A nanobody against a MazF family protein from Limosilactobacillus

The nanobody covered a surface of strands and loops on its target, a protein of a Limosilactobacillus MazF family toxin-antitoxin system. This surface combined a loop bearing aromatic and aliphatic side chains with an exposed strand edge flanked by charges. All structures and binding effects described here were computed, and none was measured.

Target sequence: MRTNQIYTAYVSWGLDGKRRPVLIVEDKNKNVFCYRITSKYKNKSERIKKNYFPLMDWKIEGLDKQSYIDVGDIIKLSKEHVSFRLVGELSIRDIEALVEFIRNRYEI

Starting nanobody: EVQLVESGGRLVRTGGSLRLSCAASGFTFEPEEIGWFRQAPGKEREVVAAIDTKDGSTWHADSVKGRFTISRDNAKNTVYLQMNSLKPEDTAVYYCAAYAKNPRAGYKEDYWGQGTQVTVSS

This is the structural model for those sequences.
């Protein structure tokens, strides 16, 4: 797996038991570090929403609706136990905007 | 050290009942979610049931709804899977898994037990 690819995996099983899209941050030996991607934005608290990066190019990136990257937490998943299915990868402009989004959270 | 230890897997007859236990230890922070997965021979591992530790909400896969019930001890150290009306299709290795913050790294990560075998005979 490469950085900025989008896969589906069991990540925070939620109350629907479904695979969720994840953005790959790092594939390291037996583990994958990733951010969650969600389409469920409107009913989140404003505190949580400040961690949600809105994707501009979600359609060509392999997602079927407006989606957000939750940069509030990095998630480490065991490759031995969790299967990953490739969906797509970030566009260049979404990569650049995401980097800026993350950087601005640390400069205040 | 974080450990999840499953127990209770055994051979049972079709229509029988079984209760699996998952003993959790070594967590500094309470897990956010705890669940049961199963893997039958030659099949992909699938989530069977889950519990959100924040509000106690539960979820069960359609294939086990009405037959299996996930529950948690009020002391928060043990999670159970009550399995009723067992079918041969329920034969699998059952894994307990937790999703929790790692106190050393600050990451959230998955933790897995070694699994317990459930076999349902005709």
């Amino acid at each position: 797996m490469r950085t900025n690819q989008i896969y589906t995996a069991y990540v925070s099983w939620g109350l629907d038991g479904k695979r969720r899209p994840v953005l790959i941050v790092e594939d390291k030996n037996k583990n994958v570090f990733c951010y969650r991607i969600t389409s469920k934005y409107k009913n989140k608290s404003e505190r949580i929403k400040k961690n949600y990066f809105p994707l501009m190019d979600w359609k060509i990136e392999g997602l079927d609706k407006q989606s957000y990257i939750d940069v509030g937490d990095i998630i480490k998943l065991s490759k031995e136990h969790v299967s990953f299915r490739l969906v797509g990868e970030l566009s260049i402009r979404d990569i650049e905007a995401l980097v800026e989004f993350i950087r601005n959270r640390y400069e205040i | 050290e974080v450990q999840l230890v499953e127990s209770g897997g055994r051979l049972v007859r079709t229509g029988g009942s079984l209760r699996l236990s998952c003993a959790a230890s070594g967590f500094t922070f309470e897990p956010e979610e705890i669940g049961w997965f199963r893997q039958a021979p030659g099949k992909e591992r699938e989530v069977v049931a889950a519990i959100d530790t924040k509000d106690g909400s539960t979820w069960h896969a359609d294939s086990v709804k009405g037959r299996f019930t996930i529950s948690r001890d009020n002391a928060k150290n043990t999670v159970y899977l009550q399995m009723n009306s067992l079918k041969p299709e329920d034969t699998a290795v059952y894994y307990c898994a937790a999703y929790a913050k790692n106190p050393r790294a600050g990451y959230k990560e998955d933790y897995w037990g070694q699994g317990t075998q459930v076999t349902v005979s005709s």

Residues are numbered sequentially along each chain, not by an antibody scheme. At the outset, binder Glu33, Phe37, Val47, Trp59 and Tyr99 lay against the target loop from Tyr10 to Gly17, while CDR3 residues 107 to 110 ran alongside target Asp73 to Ser78. Framework Glu44 formed salt bridges with target Arg19 and Arg85, and framework Arg45 and Trp112 met target His81. Each round was built on and compared with the reference, the best design up to that point.

1. Tyr107Met + Asp110Arg was predicted to reduce affinity greatly. Binder Tyr107 had rested against target Phe33 and Ile74, and binder Asp110 had hydrogen-bonded to the backbone of target Lys76 and Ser78. The variant could not be placed reliably, and the loss of the ring could not be separated from the charge reversal.

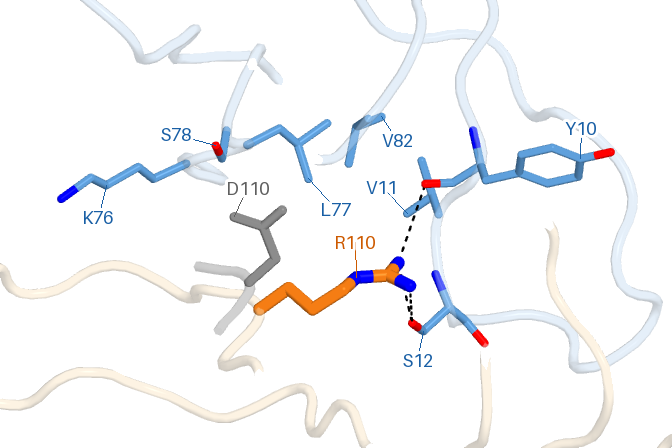
Asp110Arg near target Ser12, Lys76, Leu77 and Ser78, with the old side chain gray, the new one orange and target residues blue. In every panel, a dashed line is a polar contact in that particular model; the discussion ignores those that don't recur across predictions.

2. With Ala97Lys + Tyr107His, predicted binding came out far weaker than for the reference. Binder Ala97 had made no stable target contact, whereas Tyr107 had covered target Phe33 and Ile74. No dependable binding geometry emerged, leaving open whether the long, charged lysine, the smaller ring or both were responsible.

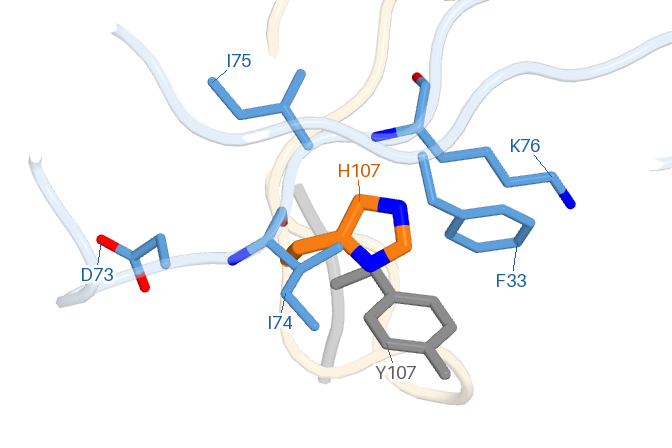
Tyr107His, overlaid on the reference pose, beside target Phe33, Ile74 and Lys76.

3. Lys101Arg + Ala105Arg left modelled target engagement comparable to the reference. Binder Arg101 gained a salt bridge to target Asp73, while Arg105, like the alanine, found no lasting partner. Binder Glu44 lost its hydrogen bond to target Ser83. The pair was not retained.

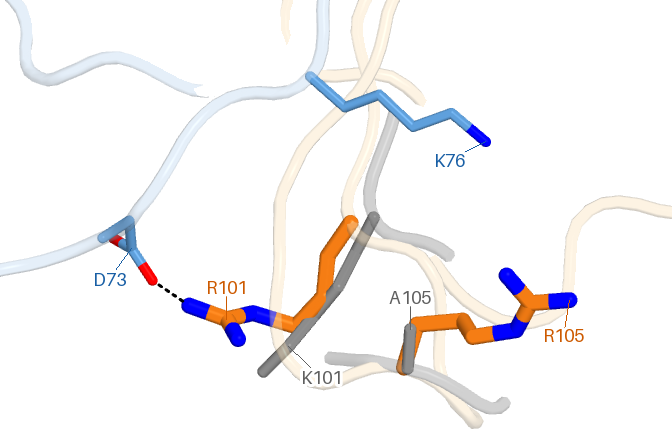
Lys101Arg + Ala105Arg with target Asp73 and Lys76.

4. Gly35Trp + Lys108Ala was classed as strongly affinity-reducing in the prediction. Alanine removed the amine through which binder Lys108 had paired with target Asp73. Binder Gly35 had no steady target contact, but a tryptophan there may have crowded the nanobody itself. No trustworthy complex was available to test either explanation.

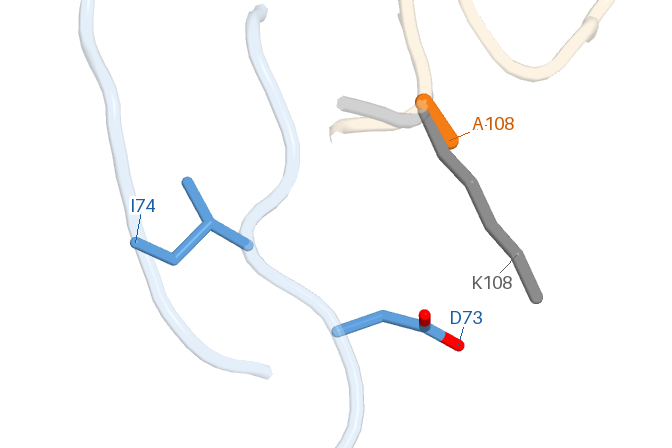
Lys108Ala beside target Asp73 and Ile74.

5. With Trp59Val + Tyr107Phe, computed binding was far weaker than for the reference. Binder Trp59 had spanned target Leu15, Asp16 and Gly17, a stretch that valine was probably too small to cover, while position 107 lost only a hydroxyl. The binding geometry became uncertain, however, and neither replacement was tested alone.

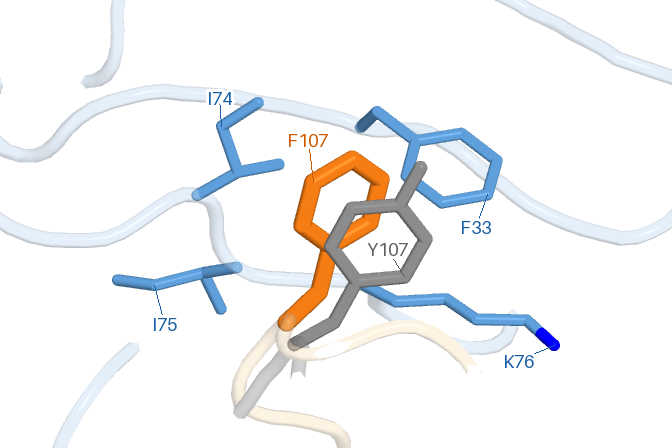
Tyr107Phe, overlaid on the reference pose, with target Phe33, Ile74 and Lys76.

6. Glu33Ser + Asp110Glu improved modelled engagement, and the variant became the reference. Binder Glu33 had touched target Ser12, Trp13 and Gly14; serine made just a hydrogen bond to the Ser12 backbone. Binder Glu110 exchanged the aspartate's contacts with target Ser78 for hydrogen bonds to the side chain and backbone of target Ser12, while staying against Leu77. Shortening one residue plausibly let the longer acid reach this loop. Binder Glu46 and Asp52 also gained contact with target Tyr10 and Leu15, respectively.

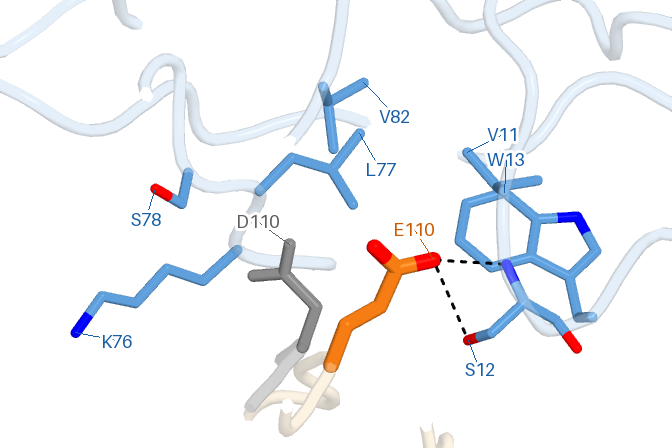
Asp110Glu among target Ser12, Trp13, Leu77 and Ser78.

7. Ile34Ser + Lys101Arg was predicted to enhance affinity and was carried forward. Binder Lys101 had only grazed target Asp73, whereas arginine formed a salt bridge. Position 34 had no steady target contact in either form, although binder Val47 took over from Glu46 against target Tyr10 and binder Ala50 met target Leu15. Because the same bridge had brought no net gain in round 3, Ser34 or the changed background may have contributed.

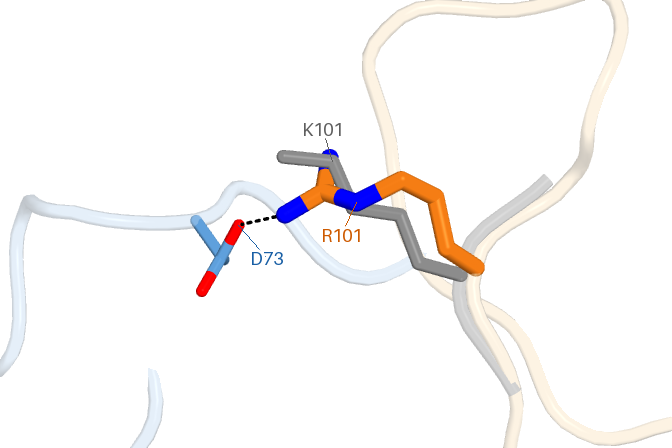
Lys101Arg beside target Asp73.

8. With Ser33Tyr + Glu110Tyr, predicted binding came out weaker than for the reference. Both rings lay against target Trp13, and binder Tyr110 also touched target Val11 and Leu77, but both positions lost their hydrogen bonds to target Ser12. Binder Phe37, Ala50 and Trp59 lost contacts too, suggesting that the added bulk disturbed the fit along the loop.

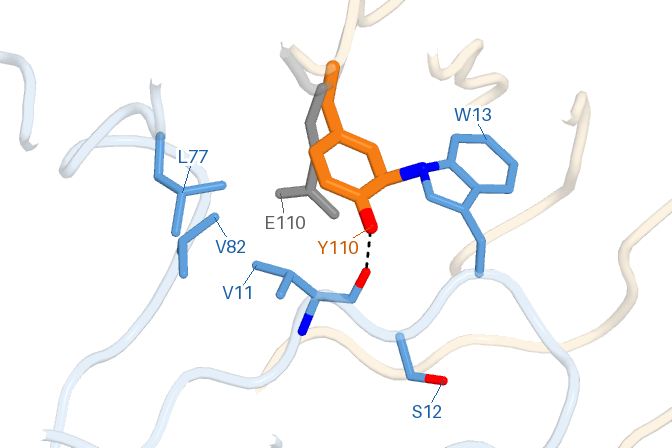
Glu110Tyr with target Val11, Ser12, Trp13 and Leu77.

9. Tyr99Phe + Arg101Tyr reduced modelled engagement. Binder Phe99 preserved the packing against target Trp13 and Ile75 and added Arg36, but binder Tyr101 gave up the salt bridge to target Asp73. Binder Lys108 also came near the similarly charged target Arg36. Poorer charge pairing was a plausible, unisolated cause.

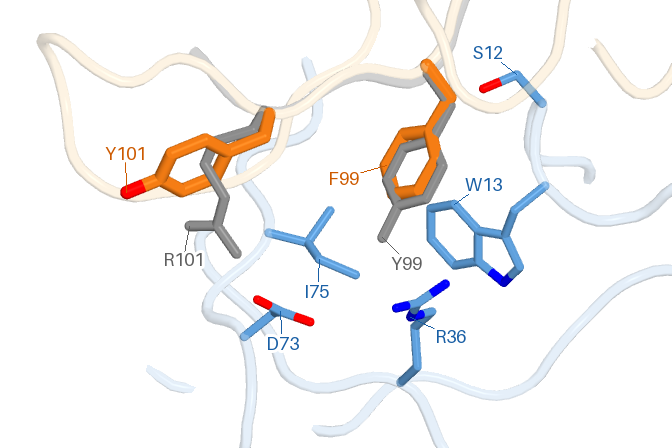
Tyr99Phe + Arg101Tyr with target Trp13, Arg36, Asp73 and Ile75.

10. Ile51Thr + Tyr99Arg was computed to be strongly affinity-reducing. Binder position 51 only brushed target Leu15 before and after. Binder Arg99 kept contact with target Trp13 but lost Ile75, and binder Glu110 no longer packed against target Ser12. A positive charge probably suited this hydrophobic patch near target Arg36 poorly.

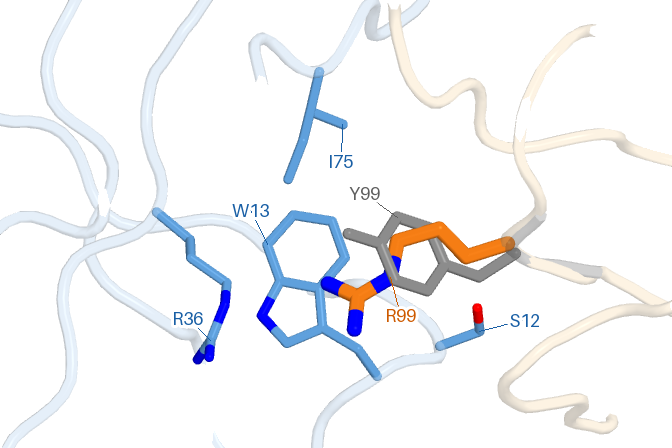
Tyr99Arg among target Trp13, Arg36 and Ile75.

11. With Lys108His, predicted binding was weaker than for the reference. Backbone pairing with target Ile74 and Lys76 survived, but the salt bridge to target Asp73 became a hydrogen bond. Binder Arg101 also lost its bridge to that aspartate, and binder Phe37 and Ala50 lost loop contacts. The cost may have come from these wider disturbances as much as from the missing charge.

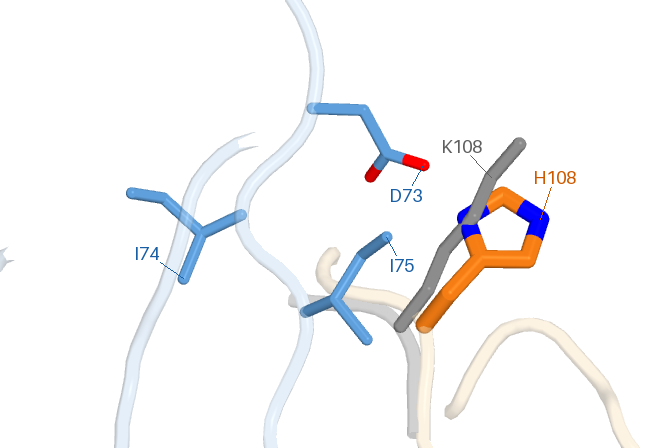
Lys108His beside target Asp73, Ile74 and Ile75.

12. Arg101Lys + Glu110Tyr lowered computed engagement. Binder Lys101 still bridged to target Asp73, and binder Tyr110 still hydrogen-bonded to target Ser12, so the local contacts explained little. Binder Ser33 lost its bond to that serine, however, and binder Phe37 and Ala50 lost packing as in round 8, hinting that tyrosine shifted the neighbouring interface.

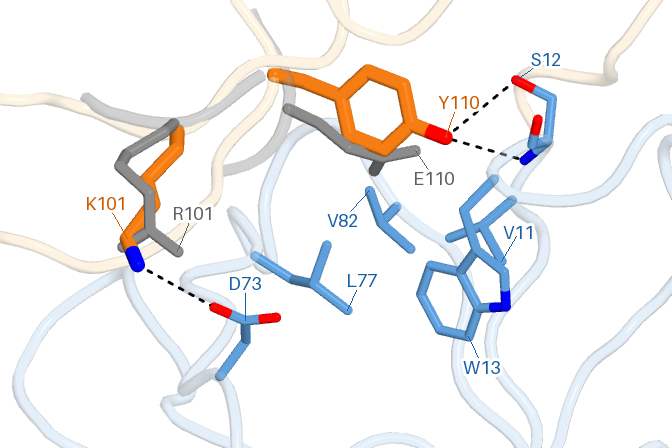
Arg101Lys + Glu110Tyr with target Val11, Ser12, Asp73 and Leu77.

13. Ser33Glu + Arg101Lys was predicted to reduce affinity sharply. Binder Lys101 no longer held target Asp73. The restored Glu33 touched target Ser12 through Leu15 but lacked the serine's bond to the Ser12 backbone, and binder Val47 and Ala50 lost packing. Two glutamates, at binder positions 33 and 110, may have crowded and repelled each other at this loop.

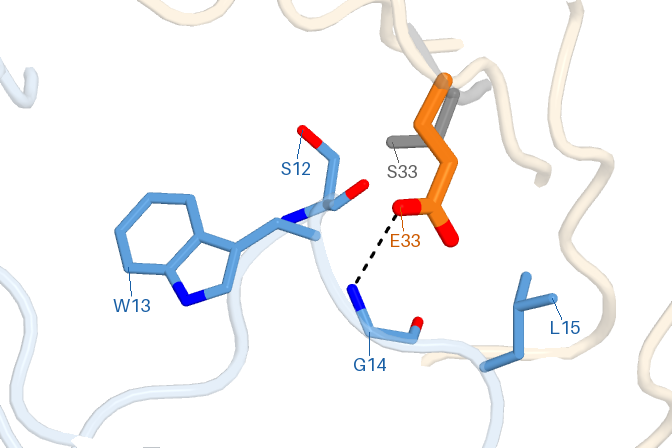
Ser33Glu against target Ser12, Trp13, Gly14 and Leu15.

14. With Tyr99Leu, predicted binding came out stronger, and this variant became the reference. Leucine retained the packing against target Trp13 and Ile75, so that contact did not require a ring. Binder Glu32 gained a salt bridge to target Arg36, and binder Lys108 gained contact with target Ile75, although it also approached the like charge of Arg36. The smaller side chain perhaps let its neighbours settle closer.

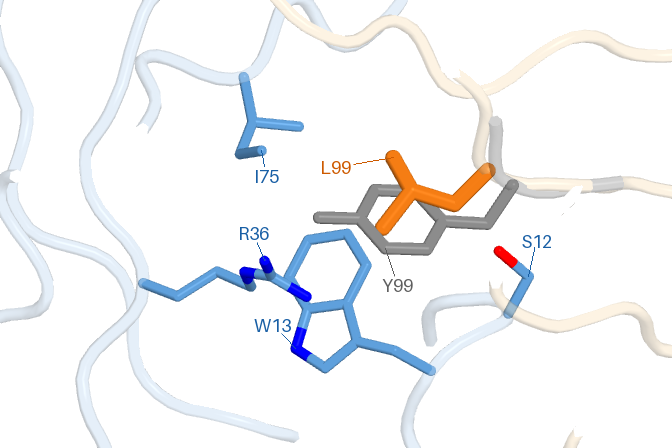
Tyr99Leu among target Trp13, Arg36 and Ile75.

15. Trp59Tyr + Lys108Ser gave modelled engagement comparable to the reference and was not retained. Binder Tyr59 still covered target Leu15 to Gly17, without the hydrogen bond to the Asp16 backbone. Binder Ser108 kept the backbone pairing and hydrogen-bonded to target Asp73 in place of the salt bridge. Relief of repulsion from target Arg36, and a new bond from binder Ser33 to target Ser12, may have offset the losses.

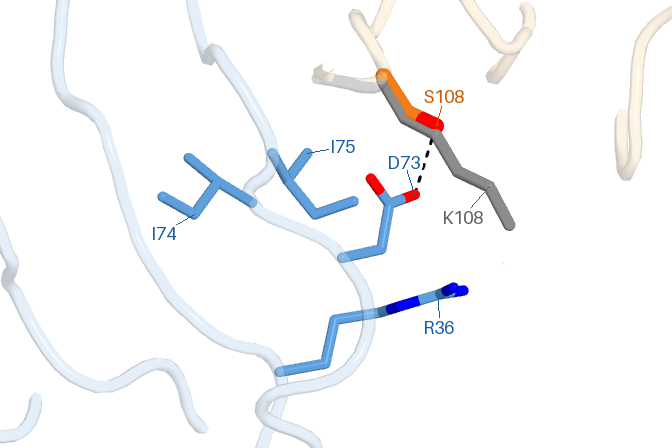
Lys108Ser with target Arg36, Asp73, Ile74 and Ile75.

16. Tyr107His + Glu109Tyr was classed as affinity-reducing in the prediction. Binder His107 touched target Phe33, Ile74 and Lys76, as tyrosine had. Binder Tyr109 stayed against target Lys76 but could not reproduce the glutamate's salt bridge. That loss was the likelier cause, although the smaller ring at 107 could have contributed.

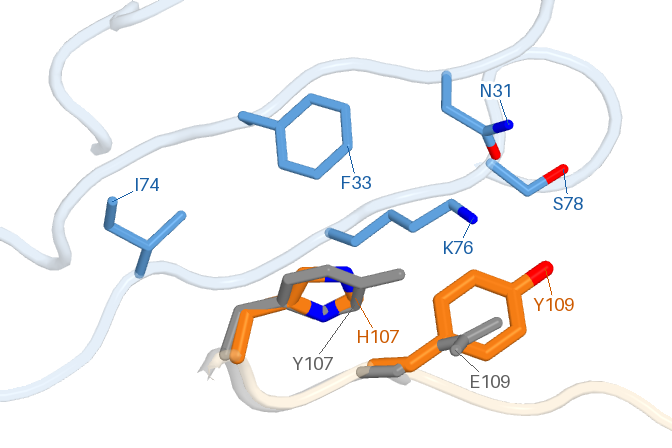
Tyr107His + Glu109Tyr with target Phe33, Ile74 and Lys76.

17. With Tyr107Trp, predicted binding came out about equal to the reference, which was kept. The indole met the same target residues as tyrosine, namely Phe33, Ile74 and Lys76, so the larger ring apparently found nothing more to cover.

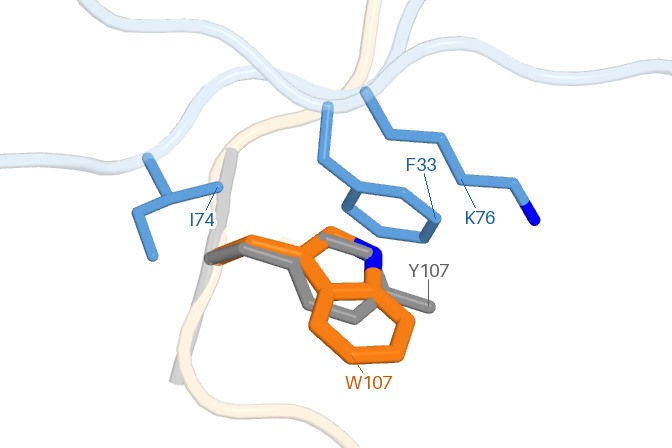
Tyr107Trp beside target Phe33, Ile74 and Lys76.

The best design overall was that of round 14, carrying Glu33Ser + Ile34Ser + Tyr99Leu + Lys101Arg + Asp110Glu. It was predicted to bind far better than the starting nanobody, and its interface was modelled with confidence.

Final nanobody: EVQLVESGGRLVRTGGSLRLSCAASGFTFEPESSGWFRQAPGKEREVVAAIDTKDGSTWHADSVKGRFTISRDNAKNTVYLQMNSLKPEDTAVYYCAALARNPRAGYKEEYWGQGTQVTVSS

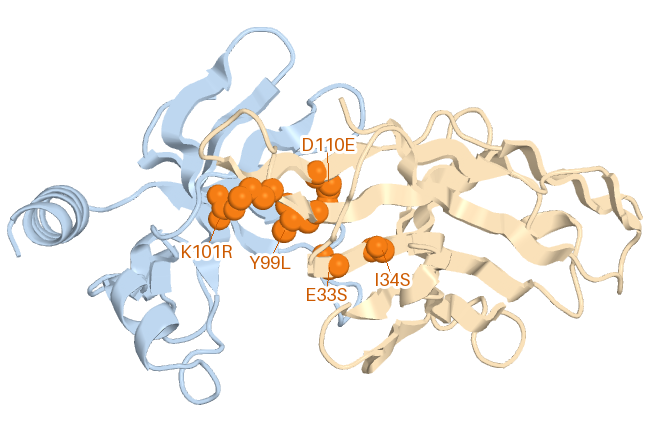
The final complex, with the target pale blue, the binder pale orange and the side chains that differ from the start as orange spheres.

Taken together, the predictions favoured a binder that engaged both the loop and the strand edge. At target Ser12, they preferred a small polar residue at binder position 33 combined with glutamate at 110. Against target Trp13 and Ile75, they preferred leucine at 99, the only gain traced to a single replacement. Binder Arg101, introduced alongside Ser34, joined Lys108 at target Asp73, while binder Glu32, Glu44 and Glu109 complemented the target's basic residues. Backbone pairing at 108 persisted with serine, and tyrosine or tryptophan served at both 59 and 107. Binder Phe37, Val47, Arg45 and Trp112 completed the interface but were never varied. The predictions disfavoured histidine at 108 and, on evidence from paired replacements only, bulky or acidic residues at 33, arginine at 99, tyrosine or arginine at 110, and loss of the salt bridges at 101 and 109.